The starting design was a 124-residue nanobody, modelled against cilia- and flagella-associated protein 300 from Paramecium with its long CDR3 loop making most of the contact.

Target sequence: MQIESDNQVTNQSYSFFRQENTILDDKKFMEILQKWGLQHSIKVSTFLFDIKFDHLNPNQFLLDLFNSKDVRGSLHYVSFKQNVLLSQIKFQPLTCKSIKLDLFDKLTEDKIVVKGHIKQCFEEQFENIQIADELRKALVLEDSEQYCVFNEADRQELLFKLFQILVLGGQLCQYEDEIQAYLDWTKYLYKNTVNARKYADKDEIYIDSYAYDIRKLENSYSSDHPQNVMYVVVNPSLRIVNIIENQWLKVW

Starting nanobody: QVQLVESGGGLVQAGGSLRLSCAASGFTSGIRAMAWFRRAPGKEREFVAAIIGSRGSTFYTDSVKGRFTISRDHAKNTVSLQMNSLRPEDTAVYYCAAYVDTGDDDYFYYIEYWGQGTRVTVSA

Backbone model:
């Protein structure tokens, strides 16, 4: 056997097979997504894959993912050129270690949320998003005092990214006065896309998920607005990958 | 006292069929998903099939699609794996797994329970 054999895992090509999921079939979730202006913009797609995930070389996995016919036919906001394969993807790994909502305790500690109520502020605009409370300042206004509530590590958590989708909402979003709904549905979305397990006979919790923020798919997609996002969540032991999409849609 | 008990394993000739059953008892929290895994001699345990959620969405590893069918009886907390057109490569110990809510709304993980396994041998 040659030391430099062609049995290198990084040269294998992944295949993907569409699977239906029921994540957006929950009636209460769809009702609140409508209130938040997200009913038609947030999308979650699920695929099985056939080869053991190599977490040390995610670039090959992501290229195969976005070059797969099943995936291309399922995505909602990507303009793939017919019969043209991608050769480059710009992406950033996300941290996927959260097992509780305690990341958001900082909102109460820093008085953005008081007794469950979100503190209001004078209205302003950022990237066509109406900012009328301190929660939205904390999420997106870099030069506000509220922005410093979350550090860079917090913002790189998949949990944080999902929370941001729901809070910022879409055009014509109706704001919540209280934080709890945003927390509840962030938990729902996270629990349905991330594989967090505890063996019954062990004290150890493990997360079998790797998450990626897709920044650019050549000329077919670019993350050019806070709500124009694509997150890939790989669950290796189940051989499942979820793709979460959202786009800032004009209501008109 | 939580238990998963597999049954239905045995020896079968290639092309034959077997039906595995897994009975879940002692669970006080809702079972989110039930799954079958298998371990062939000298190999890592691998996913075979799962049934997830209240609507019963099913997932299959590629090598068993069209040959194996997973089904669930909610009333009895039982999951079955109908295995048709068996091949020698399907020879393994088959394990049932259950994924259960913690009962603590603060946490995002599922508790993973395993059965002891049932042996399936497919002769050439």
């Amino acid at each position: 056997m040659q030391i430099e054999s062609d049995n290198q895992v990084t040269n294998q090509s992944y295949s993907f097979f569409r699977q239906e999921n029921t994540i957006l079939d929950d009636k209460k979730f769809m009702e609140i997504l409508q209130k938040w202006g997200l009913q038609h913009s947030i999308k979650v797609s699920t695929f099985l894959f056939d080869i053991k995930f190599d977490h040390l070389n995610p670039n090959q996995f992501l290229l195969d993912l976005f070059n797969s016919k099943d995936v291309r036919g399922s995505l909602h906001y990507v303009s793939f050129k017919q019969n043209v394969l991608l050769s480059q993807i710009k992406f950033q790994p996300l941290t996927c270690k959260s097992i509780k909502l305690d990341l958001f305790d900082k909102l109460t500690e820093d008085k953005i949320v008081v007794k469950g109520h979100i503190k209001q502020c004078f209205e302003e605009q950022f990237e066509n998003i109406q900012i009328a409370d301190e929660l939205r300042k904390a999420l997106v206004l870099e030069d506000s005092e509220q922005y410093c509530v979350f550090n860079e590590a917090d913002r790189q958590e998949l949990l944080f990214k999902l929370f941001q989708i729901l809070v910022l909402g879409g055009q014509l979003c109706q704001y919540e006065d209280e934080i709890q709904a945003y927390l509840d549905w962030t938990k729902y979305l996270y629990k349905n896309t991330v594989n967090a397990r505890k063996y019954a006979d062990k004290d150890e919790i493990y997360i079998d998920s790797y998450a990626y923020d897709i920044r650019k798919l050549e000329n077919s997609y670019s993350s050019d607005h806070p709500q124009n996002v694509m997150y890939v969540v790989v669950n290796p032991s189940l051989r499942i990958v979820n793709i979460i999409e959202n786009q800032w849609l004009k209501v008109w | 006292q939580v238990q998963l008990v597999e049954s239905g394993g045995g020896l079968v000739q290639a092309g034959g069929s077997l039906r595995l059953s897994c009975a879940a008892s002692g669970f006080t929290s809702g079972i989110r998903a039930m799954a079958w895994f298998r371990r062939a001699p000298g190999k890592e345990r691998e996913f075979v099939a799962a049934i997830i959620g209240s609507r019963g969405s099913t997932f299959y590893t590629d090598s068993v699609k069209g040959r194996f069918t997973i089904s669930r009886d909610h009333a009895k907390n039982t999951v079955s794996l109908q295995m048709n057109s068996l091949r020698p490569e399907d020879t393994a110990v088959y394990y049932c797994a259950a994924y259960v809510d913690t009962g603590d709304d603060d946490y995002f993980y599922y508790i993973e329970y395993w059965g002891q396994g049932t042996r399936v041998t497919v002769s050439a």

All structures and binding outcomes here were computed, not measured. Residues are numbered sequentially along each chain, not by an antibody scheme.

In CDR3, Phe108 nestled among the target's Ile99, Lys100, Leu101, Leu159, Lys187, Tyr190 and Lys191. Binder residues 109 to 113 then ran alongside target residues 196 to 200, joined by backbone hydrogen bonds. From CDR2, Arg55 formed a salt bridge with the target's Asp25. Each mutant was built on the best design so far, called the working design, and every swap names a binder residue.

The first mutant was Phe59Arg/Phe108Val/Tyr113Met. Phe59 had rested on the target's Gln19 and Ile240, Phe108 had filled its pocket, and Tyr113 had leaned on the target's Ala200. Were the binder to take on these swaps, the predicted result would be a large loss of binding. No reliable pose emerged. Valine may have been too small for the pocket, but removing three aromatic rings together left the blame unassigned.

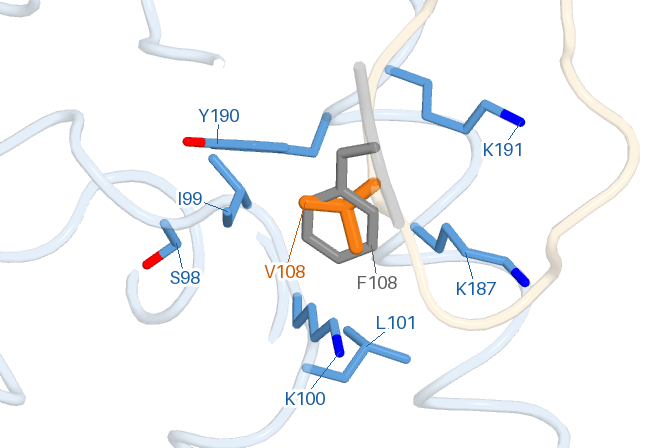
Phe108Val near target residues Ile99, Leu101 and Tyr190, with the old side chain in gray, the new one in orange and the target's residues in blue. These views use one predicted model apiece and draw its polar contacts as dashes; the text counts only contacts that most of the models share.

Next came Ser57Pro/Phe108Tyr/Tyr113Thr, changing the same two CDR3 contacts and a serine that only grazed the target's Thr22. With these swaps made, predicted binding went down sharply. The binder could not be placed with confidence. A buried hydroxyl at 108 or a proline constraining CDR2 could each have been costly.

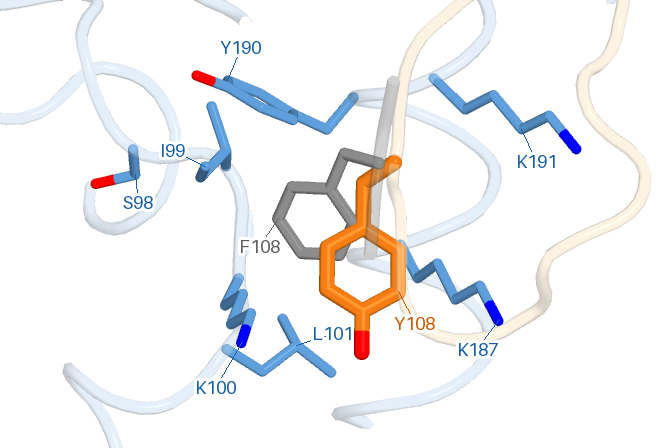
Phe108Tyr among the target's Ile99, Leu101, Lys187, Tyr190 and Lys191.

Tyr107Glu replaced a ring that lay against the target's Ile99 and Lys100. Set against the working design, its computed binding was inferior. The pose was uncertain, so no contacts explained the result, but offering an acid to the nearby lysine was evidently not enough here.

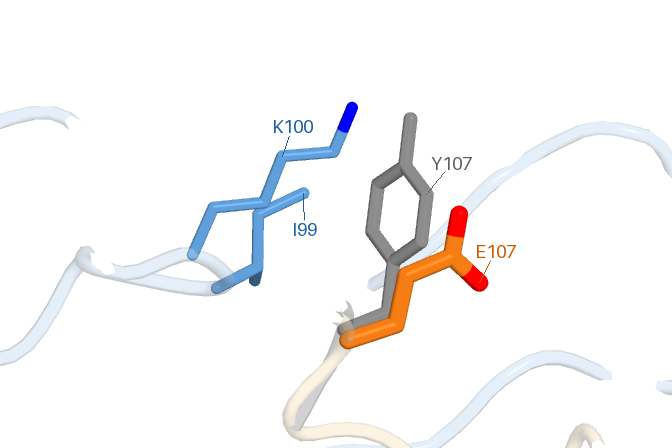
Tyr107Glu beside the target's Ile99 and Lys100.

Asp106Asn/Tyr107Ile/Tyr110Phe changed that ring and two nearby residues. Asp106 had brushed the target's Ile99, Lys100 and Lys187, while Tyr110 had lain against its Lys191 and made backbone bonds to Ala196 and Lys198. Under these swaps, interaction was predicted to be disfavoured. Phe110 and Asn106 kept their predecessors' contacts, but Ile107 held only the target's Lys100. Reduced packing, or losing an acid near lysines, may have been the cost.

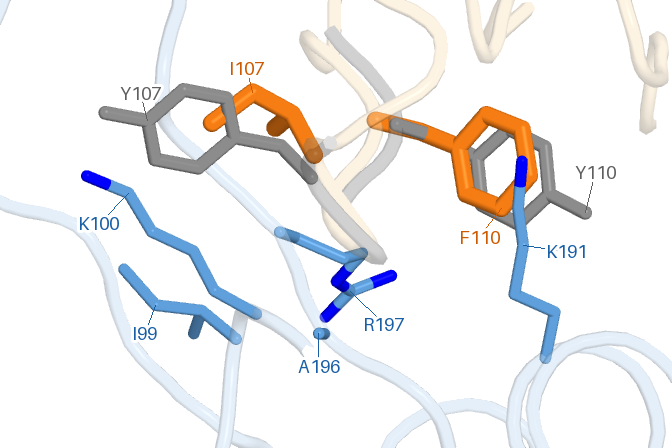
Tyr110Phe and Tyr107Ile with the target's Ile99, Lys100, Lys191 and Arg197.

Arg32Ser/Tyr110Leu replaced a CDR1 arginine that hydrogen-bonded to the target's Asn192, along with the ring on its Lys191. The prediction classed this mutant as roughly affinity-neutral, and it was not kept. Both side-chain contacts vanished, the backbone bonds at 110 survived, and binder Phe47 gained contact with the target's Leu238. Neither old side chain seemed essential.

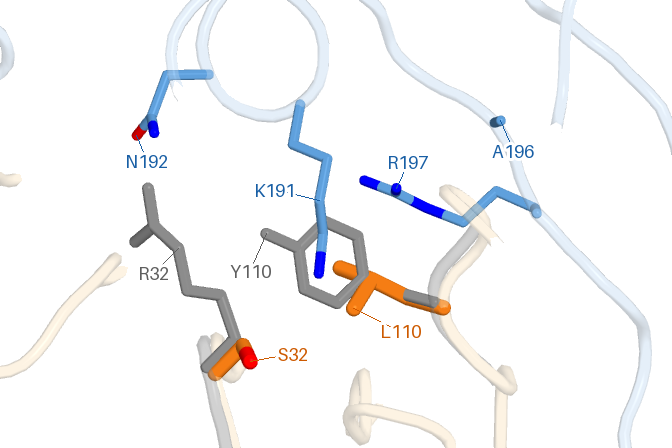
Tyr110Leu and Arg32Ser with the target's Lys191, Asn192, Ala196 and Arg197.

Glu112Arg reversed the charge of a well-connected residue. Glu112 had made backbone bonds to the target's Lys198 and Ala200, touched Tyr199 and hydrogen-bonded to Tyr206. Adopting the swap would be expected to weaken binding. No dependable pose was found, though repulsion from the target's Arg197 and Lys198 was a plausible cause.

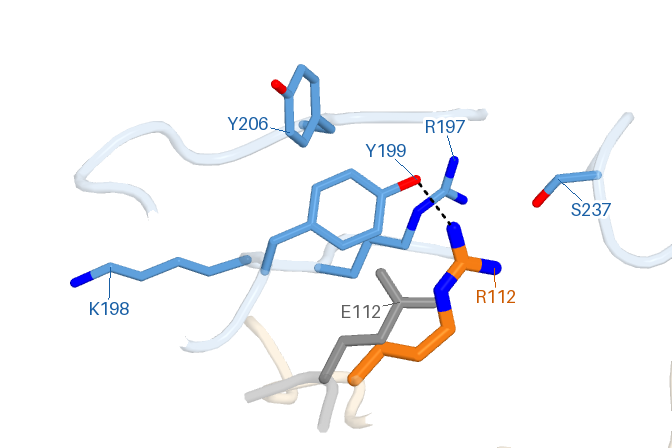
Glu112Arg near the target's Arg197, Lys198, Tyr199 and Tyr206.

Arg32Lys/Tyr107Glu altered the side chains that met the target at Asn192 and at Ile99 and Lys100. When both swaps were made, modelled binding went down. The placement was again uncertain, and lysine at 32 apparently did not make up for glutamate at 107.

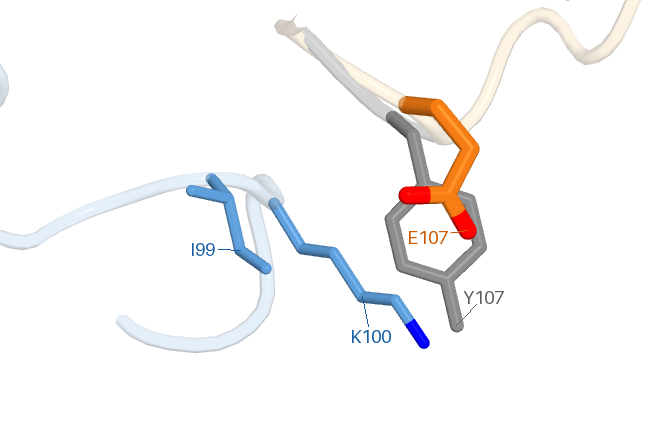
The Tyr107Glu swap of this pair, next to the target's Ile99 and Lys100.

Tyr107Glu/Tyr110Glu put acids in place of two rings, one on the target's Ile99 and Lys100 and the other on its Lys191. Compared with the working design, still the original, its predicted binding was superior, and it became the new working design. Glu107 formed a salt bridge with the target's Lys100, and Glu110 formed one with Arg197 while keeping its backbone bonds. Among other shifts, binder Arg32 left the target's Asn192 and ended up near the like-charged Arg197.

Two acids probably suited this basic surface. Because Glu107 alone had lowered predicted binding, adding Glu110 made the difference, although Glu110 was never tried without its partner.

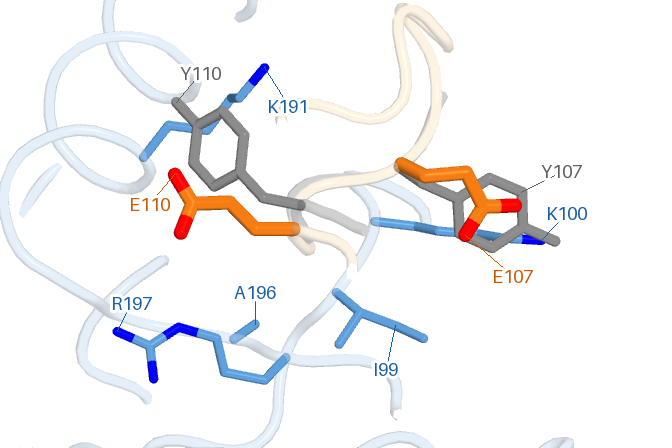
Tyr110Glu and Tyr107Glu with the target's Ile99, Lys100, Lys191 and Arg197.

Gly103Asp/Glu110Phe changed a glycine with no lasting target contact and the glutamate paired with the target's Arg197. Under this mutant, the computed interaction was strongly disfavoured. Phe110 settled on the target's Lys191, and Asp103 found no steady partner. Losing the bridge from 110 was a likely cause, even though binder Glu112 took up Arg197, but replacing glycine might also have strained the loop.

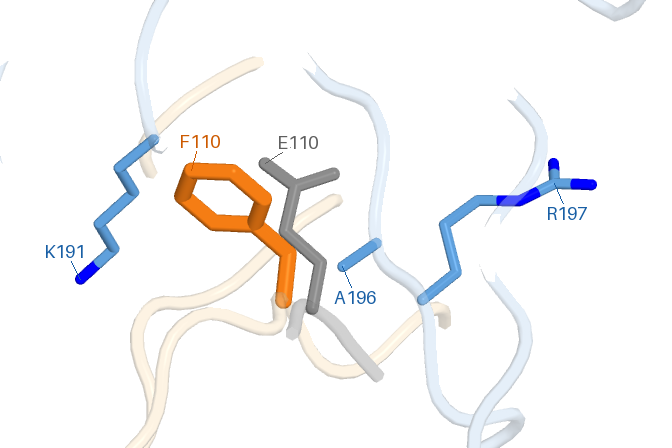
Glu110Phe beside the target's Lys191, Ala196 and Arg197.

In Gly30Arg/Phe59Val/Thr102Asn, only Phe59 had been in steady contact, by now with the target's Gln19, Leu48 and Ile240. The mutant was classed as affinity-enhancing in the prediction, and all three swaps were carried forward. Val59 touched just the target's Leu48, binder Ser57 settled against Gln19, and the other two new residues made no lasting contact. A smaller side chain may have let CDR2 sit more snugly, though no swap was isolated.

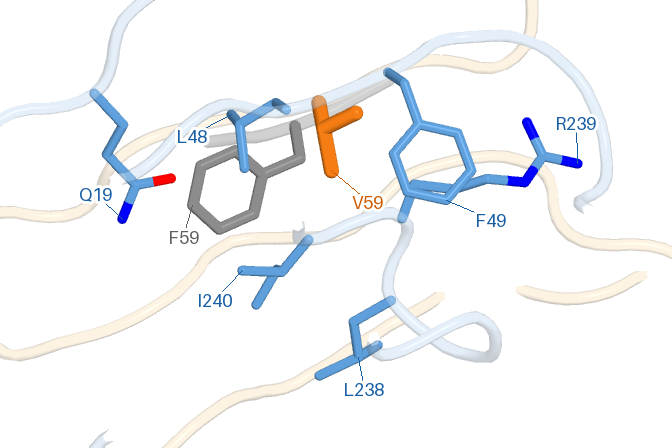
Phe59Val among the target's Gln19, Leu48, Arg239 and Ile240.

Phe108His changed only the ring enclosed by target residues 99 to 101, Lys187, Tyr190 and Lys191. Were the binder to take it on, a large loss of binding would be expected. The mutant had no trustworthy pose. Histidine is smaller and more polar, and probably a poor match for a pocket of hydrophobic side chains and lysine stems.

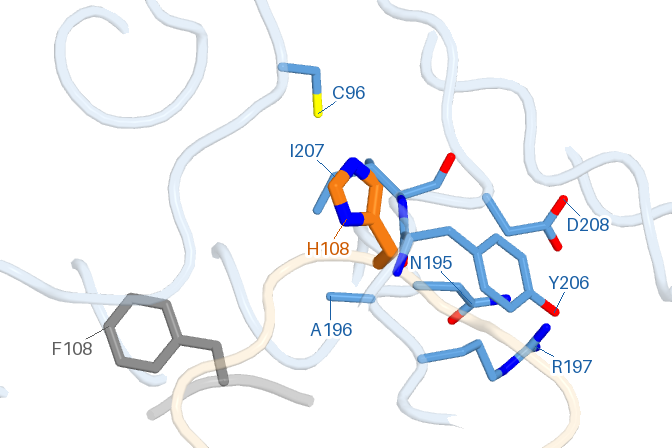
Phe108His, laid onto the earlier design's pose, with target residues including Cys96, Asn195, Arg197 and Tyr206.

Val59Leu enlarged the side chain resting on the target's Leu48. With that swap made, predicted binding dropped. Leucine kept the contact, but binder Ser57 stopped packing against the target's Gln19, and binder Lys65 lost a salt bridge to Asp50. The extra bulk seemed to disturb neighbouring contacts.

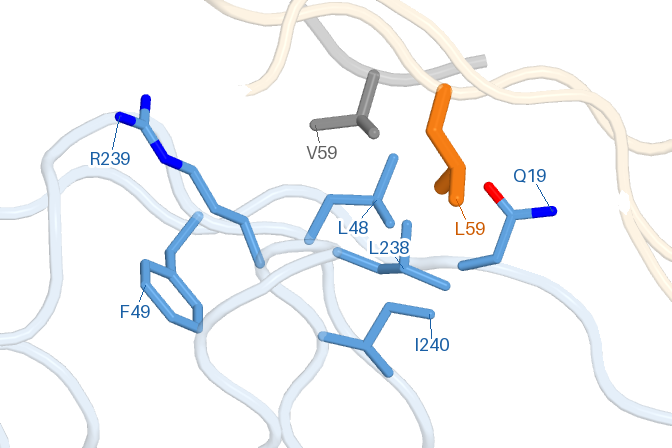
Val59Leu with the target's Gln19, Leu48, Phe49 and Ile240.

Ser57Gln/Val59Met lengthened the residues touching the target's Gln19 and Leu48, respectively. Next to the working design, its modelled binding proved inferior. Gln57 only skimmed the target's Gln19 and Glu20, and Met59 held no stable contact, again suggesting that this patch suited compact side chains.

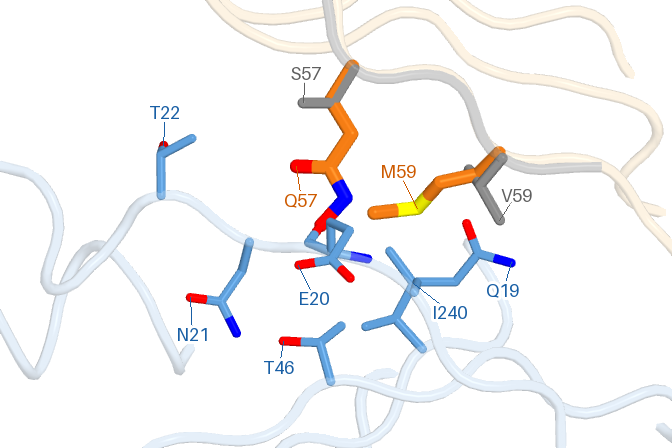
Val59Met and Ser57Gln, with the old binder laid onto the new pose, near the target's Gln19, Glu20, Thr22 and Ile240.

Arg32Asn replaced an arginine that by this point had no consistent partner on the target. Under this swap, interaction was predicted to be favoured, and it joined the working design. Asn32 made no steady contact either, and binder Glu107 lost its packing against the target's Lys100, so the contacts did not explain the gain. Removing a positive charge near a basic surface was one possibility.

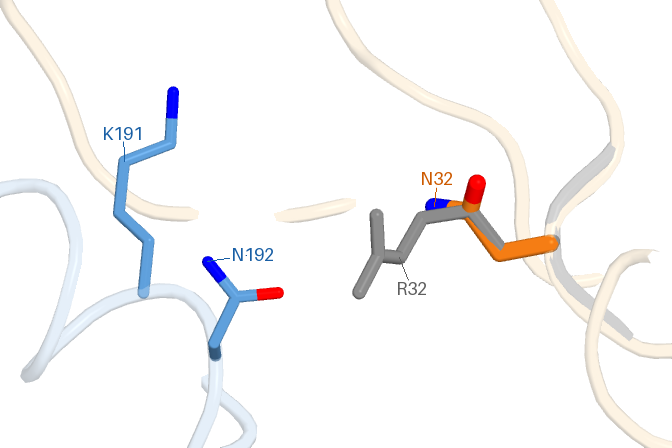
Arg32Asn with the target's Lys191 and Asn192.

Arg55Asn/Phe108Tyr/Tyr113Trp changed an arginine now bridged to the target's Glu20, the pocket phenylalanine, and the tyrosine on the target's Ala200. Its computed classification was strongly affinity-reducing. No convincing pose appeared. The swaps could not be separated, but the result matched every other mutant that replaced Phe108.

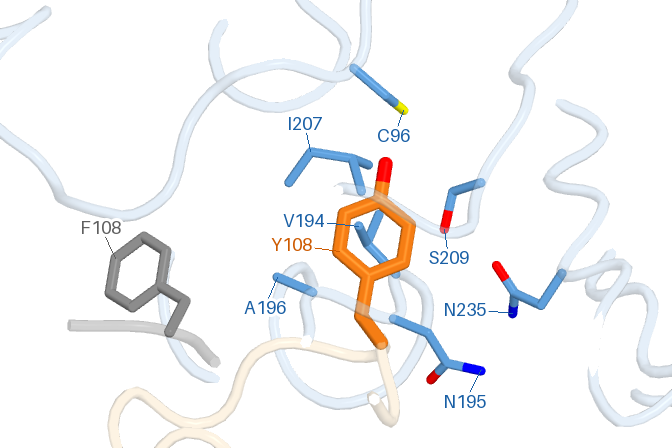
Phe108Tyr, laid onto the earlier design's pose, with target residues including Cys96, Val194, Asn195 and Ile207.

Tyr109Asp put an acid in place of a ring lying across the target's Ala196, Arg197, Lys198 and Ile205. Taking it on would mean a predicted loss of binding. Aspartate touched the same residues but gained no salt bridge, and binder Asp105 lost its backbone hydrogen bond to the target's Lys187. This position probably needed a broad packing surface more than a charge.

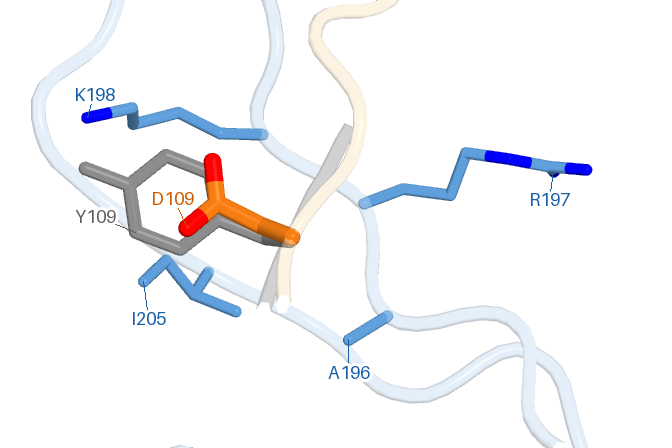
Tyr109Asp against the target's Ala196, Arg197, Lys198 and Ile205.

Tyr109Phe removed only the hydroxyl from the ring on that same patch. Set against the working design, its predicted binding was about the same, and tyrosine stayed. Phenylalanine preserved the contacts, and binder Glu107 again touched the target's Lys100. The ring seemed to matter more than its hydroxyl.

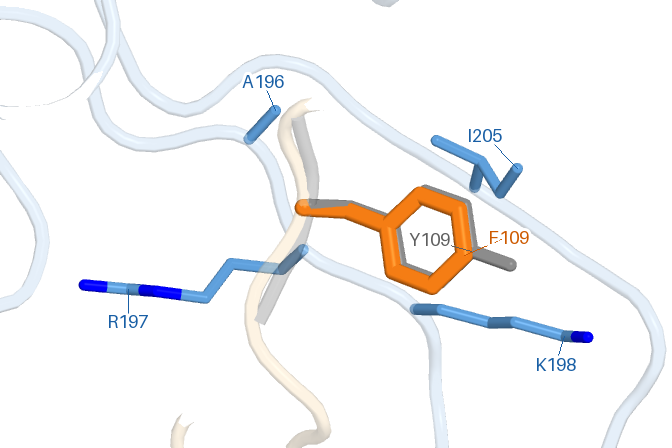
Tyr109Phe against the target's Ala196, Arg197, Lys198 and Ile205.

The best design overall was Gly30Arg/Arg32Asn/Phe59Val/Thr102Asn/Tyr107Glu/Tyr110Glu. It had a confidently modelled interface and was predicted to bind far better than the start.

Final nanobody: QVQLVESGGGLVQAGGSLRLSCAASGFTSRINAMAWFRRAPGKEREFVAAIIGSRGSTVYTDSVKGRFTISRDHAKNTVSLQMNSLRPEDTAVYYCAAYVDNGDDDEFYEIEYWGQGTRVTVSA

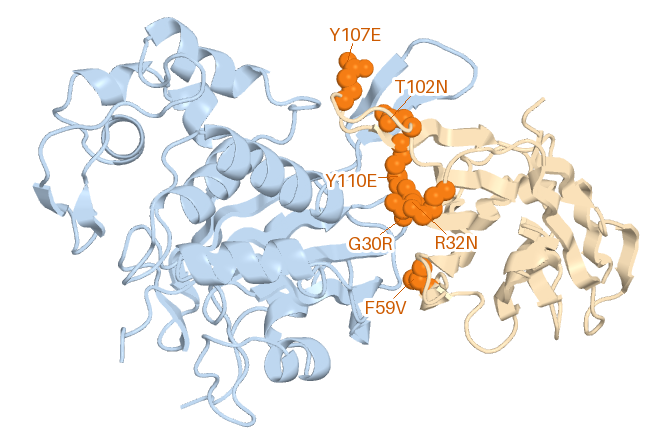
The whole final complex, with the target in pale blue, the binder in pale orange and the side chains that differ from the start as orange spheres.

Against this target, the predictions favoured a CDR3 anchored by phenylalanine at 108, with an aromatic ring at 109 and backbone bonds from 110 and 112 to the target's Ala196, Lys198 and Ala200. Around that core they favoured acids in particular places: Glu110 facing the target's Arg197, and Glu112 retained beside its Tyr206. Binder Asp105 also paired with the target's Lys187, though it was never varied. Glu107 featured in a predicted gain only alongside Glu110, and ended without a steady contact. In CDR2, the preference was for compact residues, with Ser57 on the target's Gln19 and Val59 on its Leu48.

The predictions argued against replacing Phe108, putting arginine at 112, trading the ring at 109 for an acid, or lengthening 57 and 59. They also preferred asparagine to arginine at 32, so even a binder position with no steady contact deserved attention.